Client: The target is an anti-sigma factor antagonist from Actinomycetes.

Target sequence: MDSIDGLSPTVRDSKDVPGSGLTIAADRTGGLVVLTVRGSIDILTVPQLADAVREAMSGVPAALIIDITAVDFLSSAGMAALVTAHENIAPTSRFGVVADGPATARPMRLVGLDETITIYSTVDEAAVEFAEERDDPYSA

Starting minibinder: DHELAREFFKAFVKLVRLLNSGSSEEVIEAAEEFKELLEDLKEEIKRESDDDDDDDDEDDDDKDFFEIFMRDAEEFLADLYRLLGADRDQ

The predicted pose of the binder on its target:
């Protein structure tokens, strides 16, 4: 079995990315998927995040949350990847990002990302809003 | 200020989107737009730095962010042009 296929000298399994500072855990409860992200989101790790979103969307959940409160560094490539995630998720599912603090939420607001993606302070805040939107057909 | 940074980021997002699904021609056009906005942002930050010795630091956190952001974007552009050059050489 070839351990090196194609052009890229990638790791043998997707679970190990040399030099990667990114860890992603998925928690599925009911129709909600929460991706808890730790470490750095940059051009080297964006493919990991994109893969995790693609896997989470295979079941077409009612909602997907990307929780980046434990992210230490969010680059311009990382913010672009969040926009791409929104474009892939929003047609079928509710989407939000949980971010708080100067490493994540502030950069997102400075570049205007909050105009496209709703930023929540906690996962519970996002989950409550998703439930209210489904149960409130009459808004005044 | 913030409006130029927002337009710069929108151009960057468009460029990243086109890398995944766009033609080489579309990528090149988006890269040129992004590069022009990067140069405009660099001039804006330089213009602010050329004011008198200003010890007021209330906006300096934003300047630090933009400097890091621009360096990250310049590295991305360099990688992109390298890939486009390799594609053309093939």

Consultant: Every structure here is computed, not measured, as is every verdict on whether a mutation strengthens, weakens or preserves binding.

Client: What happens with R17A in the binder's first helix and D72F in its third?

Consultant: This variant underperforms the starting design in silico. Both mutations replace a charged side chain with a nonpolar one, but neither design settles into a reliable position on the target, so contacts cannot explain the difference. The starting design remains the template.

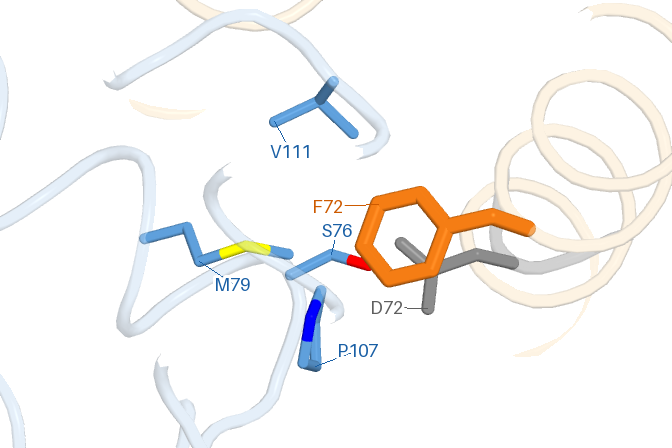
D72F near target S76, M79, P107 and V111, with the old binder laid onto the new pose, the old side chain gray, the new one orange and target residues blue. Dashes in these pictures mark polar contacts in a single prediction; a bond that most other predictions lack is treated as absent in the text.

Client: How about F9I with R17Q, both in the first helix?

Consultant: Predicted binding is weaker. An aromatic ring becomes a smaller, branched side chain, and a positive charge becomes a neutral amide. The placement is still uncertain, and neither mutation can be blamed individually.

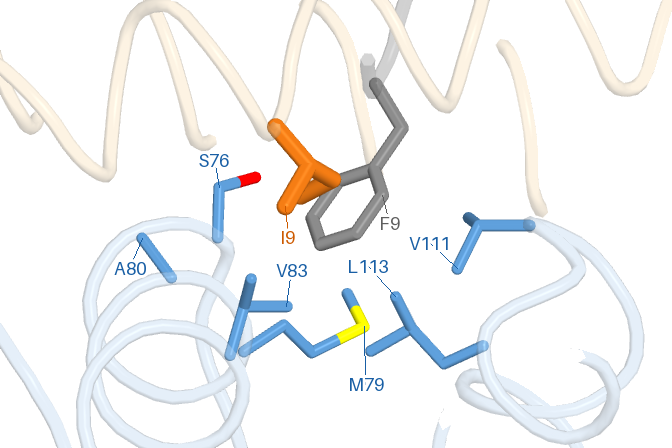
F9I with target S76, M79, A80, V83, V111 and L113.

Client: And A73H, in the third helix?

Consultant: It performs about like the template in silico. The larger, more polar histidine brings no dependable binding arrangement, and is not kept.

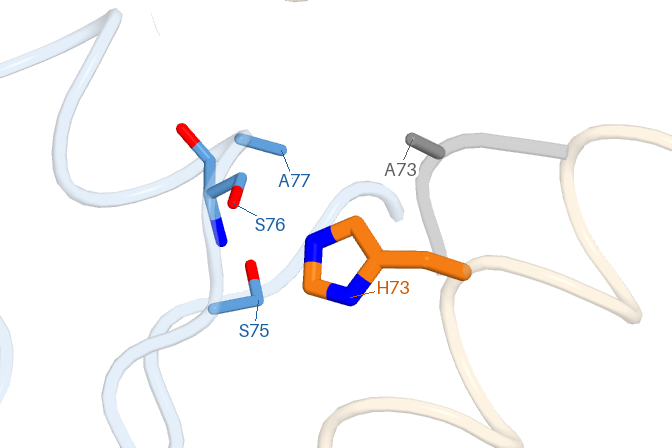
A73H with target S75, S76 and A77.

Client: What about R6K, R17Q and D61L together?

Consultant: The combination outperforms the template in silico, and a well-defined interface appears. In the binder's first helix, K6 lies against target V111, G112 and E115, forming a salt bridge with the glutamate, while Q17 hydrogen-bonds to target T84. Lysine suits such a spot, offering a hydrocarbon stem for the valine and a positive tip for the acid. L61, in the third helix, has no lasting contact with the target. The credit cannot be divided, and all three mutations enter the new template.

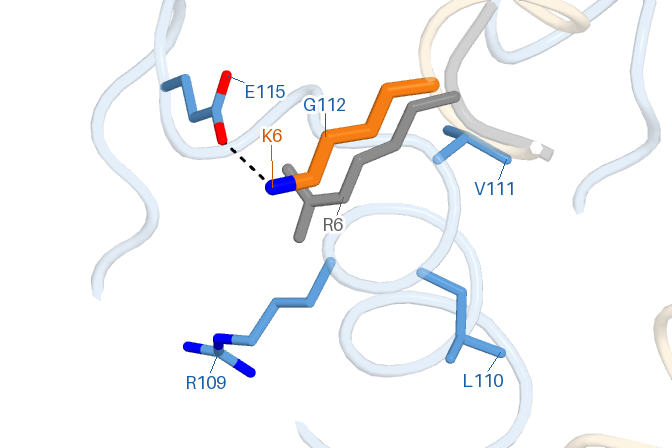
R6K with target R109, L110, V111, G112 and E115.

Client: What does F9M do on its own?

Consultant: It weakens predicted binding. The template's F9 nestles among target M79, A80, V83, V111 and L113, a hydrophobic patch, and with methionine the binder no longer has a reliable position. Methionine is also hydrophobic, so the patch probably favors the breadth and rigidity of the ring. F9 stays.

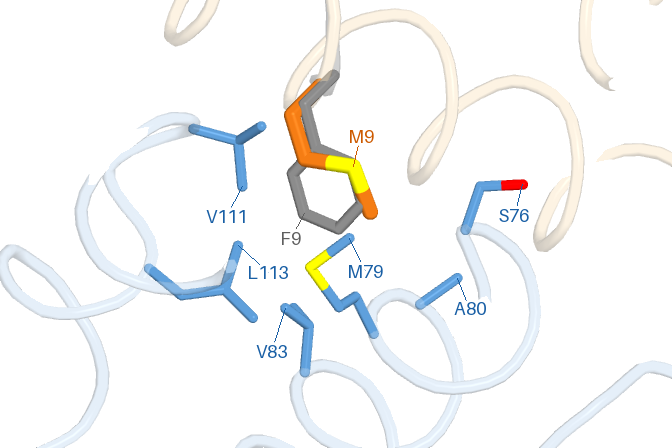
F9M with target S76, M79, A80, V83, V111 and L113.

Client: And L4W, near the beginning of that helix?

Consultant: Predicted binding is essentially unchanged. Neither leucine nor tryptophan keeps in contact with the target here, so the extra bulk seems to have nothing to engage. The template keeps L4.

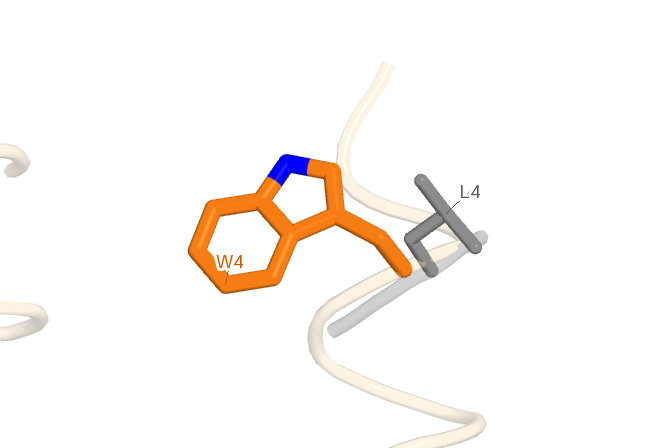
L4W, with no target residue close enough to be drawn.

Client: Suppose we combine E58D and F65I in the third helix with A86E in a loop?

Consultant: The variant comes out roughly level with the template in silico. Binder residue 58 only grazes target R106 with either acid, and residue 86 has no consistent target contact in either form. F65 rests against target P107 and L110, and I65 keeps those contacts while adding R106. An aliphatic side chain therefore appears acceptable there, but none of these mutations is carried forward.

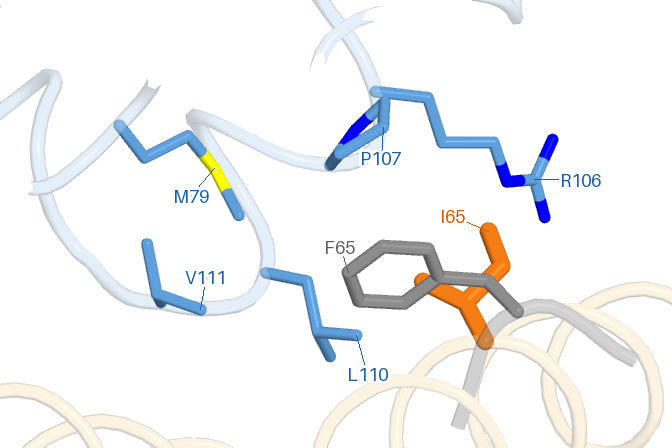
F65I with target M79, R106, P107, L110 and V111.

Client: What about F65Y and F66W, neighbors in the third helix?

Consultant: Together they underperform in silico. Y65 hydrogen-bonds to the backbone of target P102 and leans on R106, but gives up phenylalanine's contacts with P107 and L110. W66 meets target L110 as F66 does, while binder D62 loses its contact with that leucine. The new hydrogen bond may be poor compensation for the lost nonpolar packing, though the two mutations cannot be judged separately. The template stands.

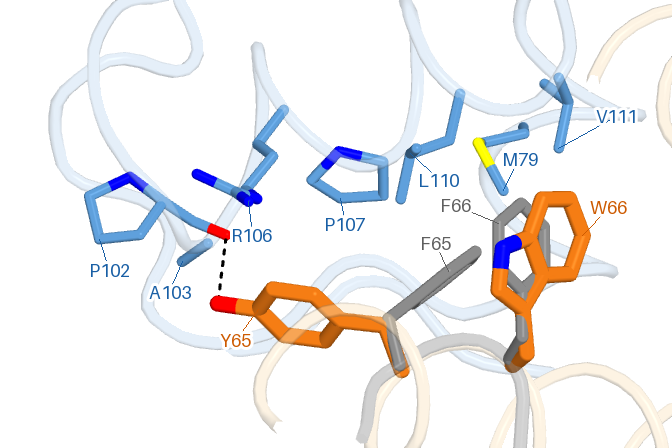
F65Y and F66W with target M79, P102, A103, R106, P107, L110 and V111.

Client: How does F69M fare, a turn further along?

Consultant: Predicted binding is stronger. Binder F69 sits against target S76 and V111, whereas M69 only brushes them, and binder F65 now reaches V111 too. Lighter contact at 69 does not itself explain the gain, but the slimmer, flexible methionine may let the neighboring part of the helix settle more comfortably. F69M joins the template.

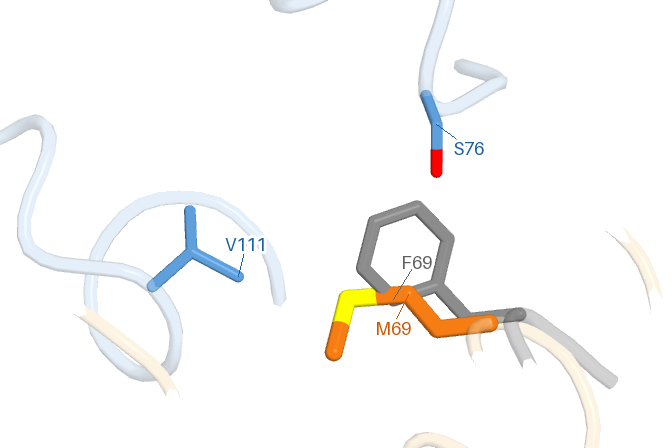
F69M with target S76 and V111.

Client: What if F9V is paired with F65L?

Consultant: That variant underperforms by a wide margin in silico. In the template, F9 contacts target M79, V111 and L113, and F65 covers target P107, L110 and V111. With both rings replaced by smaller side chains, the binder's placement becomes uncertain. Since F9M alone is unfavorable, F9V is a plausible culprit, although F65L may contribute. Neither is kept.

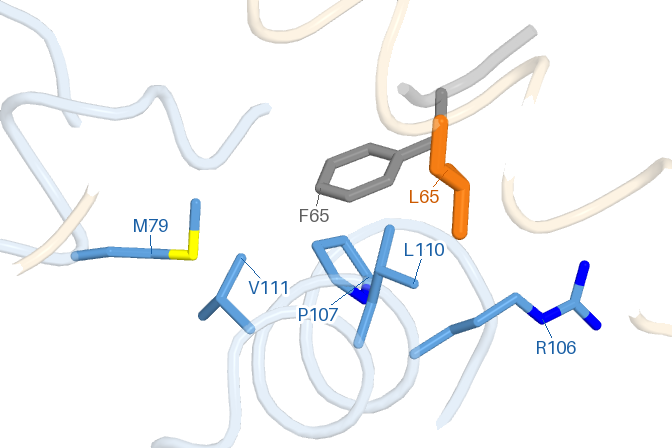
F65L with target M79, R106, P107, L110 and V111.

Client: And A5F in the first helix with F66W in the third?

Consultant: Predicted binding is much weaker. Binder A5 scarcely reaches target L110 and F5 makes fuller contact, but W66 loses the hold that F66 has on the same leucine. Elsewhere, binder F12 gains target A77, while binder K6 loses its close packing with E115 and binder F65 loses V111. Two enlarged side chains may be competing for room around L110. The template is unchanged.

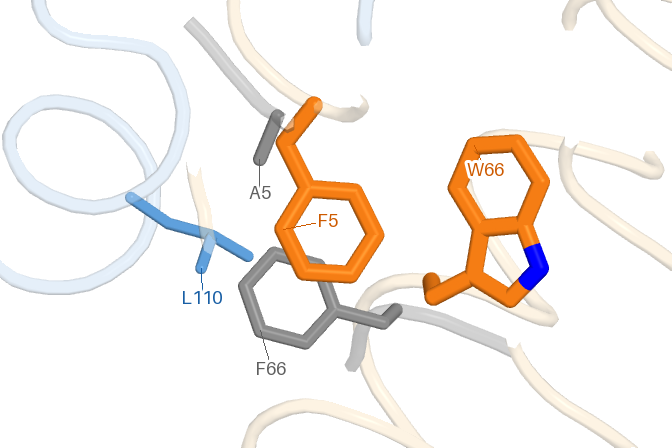
A5F and F66W with target L110.

Client: What comes of D62K with M69F, both in the third helix?

Consultant: The pair falls far below the template in silico. Binder D62 forms a salt bridge with target R106 and lies against L110, while M69 lightly touches target S76 and V111. The variant has no trustworthy binding arrangement. Lysine would bring a positive charge near the arginine, and M69F undoes a favorable mutation. An earlier template holds its position with F69, so the charge reversal is the likelier reason for losing it. Both are dropped.

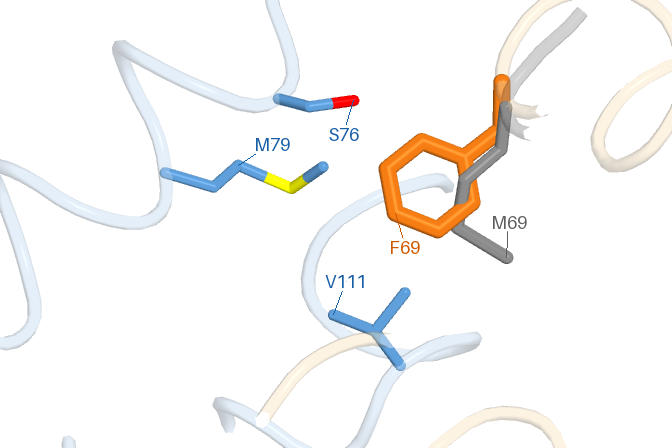
M69F with target S76, M79 and V111.

Client: How about F12Y in the first helix and M69P in the third?

Consultant: They greatly weaken predicted binding. The template's F12 rests on target S76, with M69 skimming S76 and V111, but the variant cannot be placed with confidence. Proline lacks the backbone hydrogen needed for helical hydrogen bonding and could distort the third helix. That makes M69P the chemical suspect, though this pair does not isolate it. The template stays.

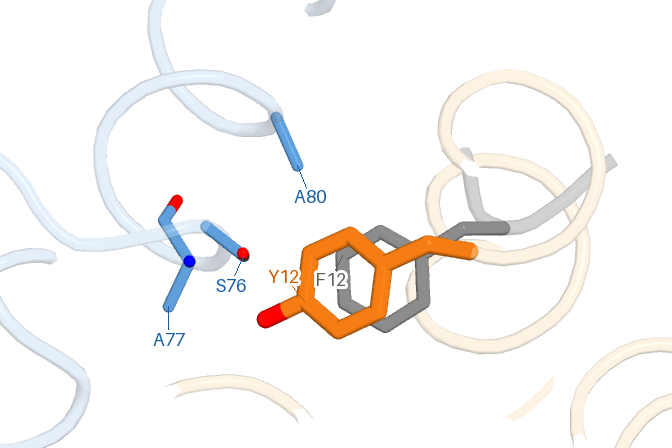
F12Y with target S76, A77 and A80.

Client: What do F65I and F66I do together?

Consultant: They outperform the template in silico. I65 retains contact with target P107 and L110 and exchanges V111 for R106, while I66 takes over from F66 against L110. Binder F12 gains target A77 and binder I68 reaches target F73, although K6 loses its close packing with E115. Compact hydrophobic side chains may fit around L110 better than rings do, letting other positions approach. F65I also appears in an earlier neutral variant, so the gain could depend on I66, on M69 or on the combination. Both isoleucines go into the template.

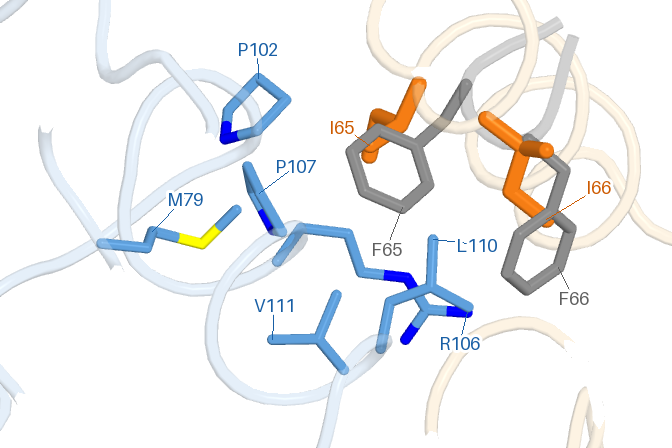
F65I and F66I with target M79, P102, R106, P107, L110 and V111.

Client: What about F12Y with E58D and L84I?

Consultant: Predicted binding stays about the same. Binder Y12 lies over target S76, A77 and A80, just as F12 does. D58 preserves the salt bridge that E58 makes with target R106 and adds some packing against it. Binder residue 84, in the third helix, has no persistent target contact as leucine or isoleucine. These conservative mutations are not adopted.

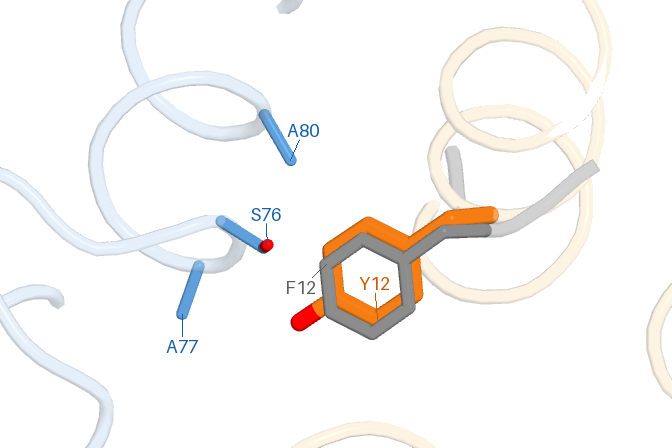
F12Y with target S76, A77 and A80.

Client: And F12Y alone?

Consultant: It roughly matches the template in silico. Either ring covers target S76, A77 and A80, so the hydroxyl appears to add little and cost little. This supports proline as the cause of the drop with F12Y and M69P, although the template differs. F12 is retained.

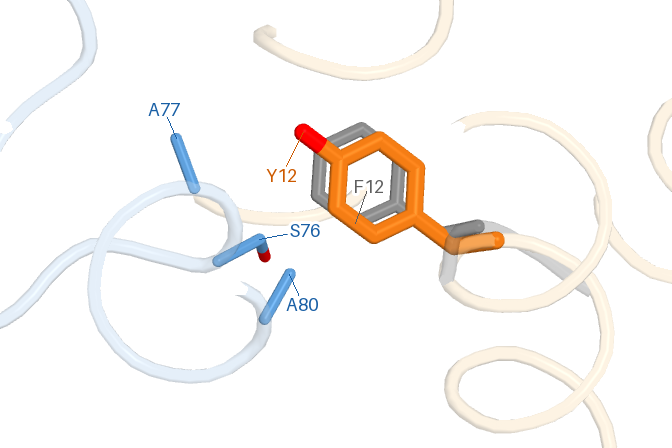
F12Y with target S76, A77 and A80.

Client: Which design is best overall?

Consultant: The one carrying R6K, Q17 in place of R17, D61L, F65I, F66I and F69M. It far outperforms the starting design in silico, and its interface is predicted with confidence.

Final sequence: DHELAKEFFKAFVKLVQLLNSGSSEEVIEAAEEFKELLEDLKEEIKRESDDDDDDDDEDDLDKDIIEIMMRDAEEFLADLYRLLGADRDQ

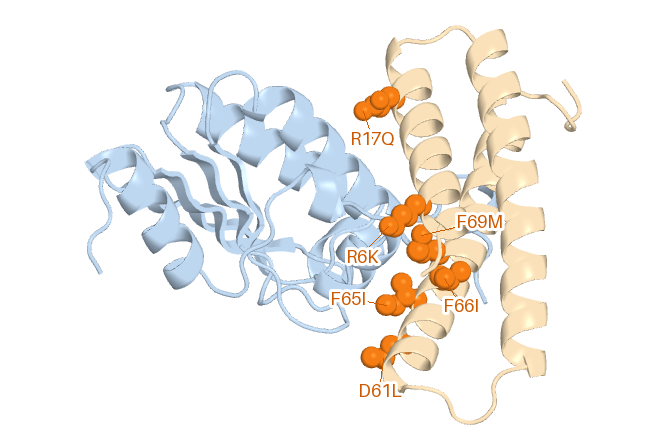
The whole final complex, with the target pale blue, the binder pale orange and side chains that differ from the start shown as orange spheres.

Client: So what does this target want from a binder?

Consultant: The predictions favor a hydrophobic face built from two helices, with polar partners at its edges. On the binder's first helix, they favor phenylalanine at 9, against target M79, A80, V83, V111 and L113. Beside it, V13 meets target A80 and V83, and either phenylalanine or tyrosine at 12 covers target S76, A77 and A80.

On the third helix, they favor nonaromatic hydrophobic side chains: isoleucines at 65 and 66 around target L110, and methionine at 69 against target V111. Binder I68 adds contact with target F73, and binder H2, in a loop, also meets L110.

At the edges, the favored design has acids at 58 and 62 for target R106, lysine at 6 for target E115, and glutamine at 17, which hydrogen-bonds to target E87 in the final model.

The predictions argue against giving up the ring at 9. From combined mutations, and so less certainly, they also discourage extra bulk around target L110, a positive charge at binder position 62 and proline within the third helix.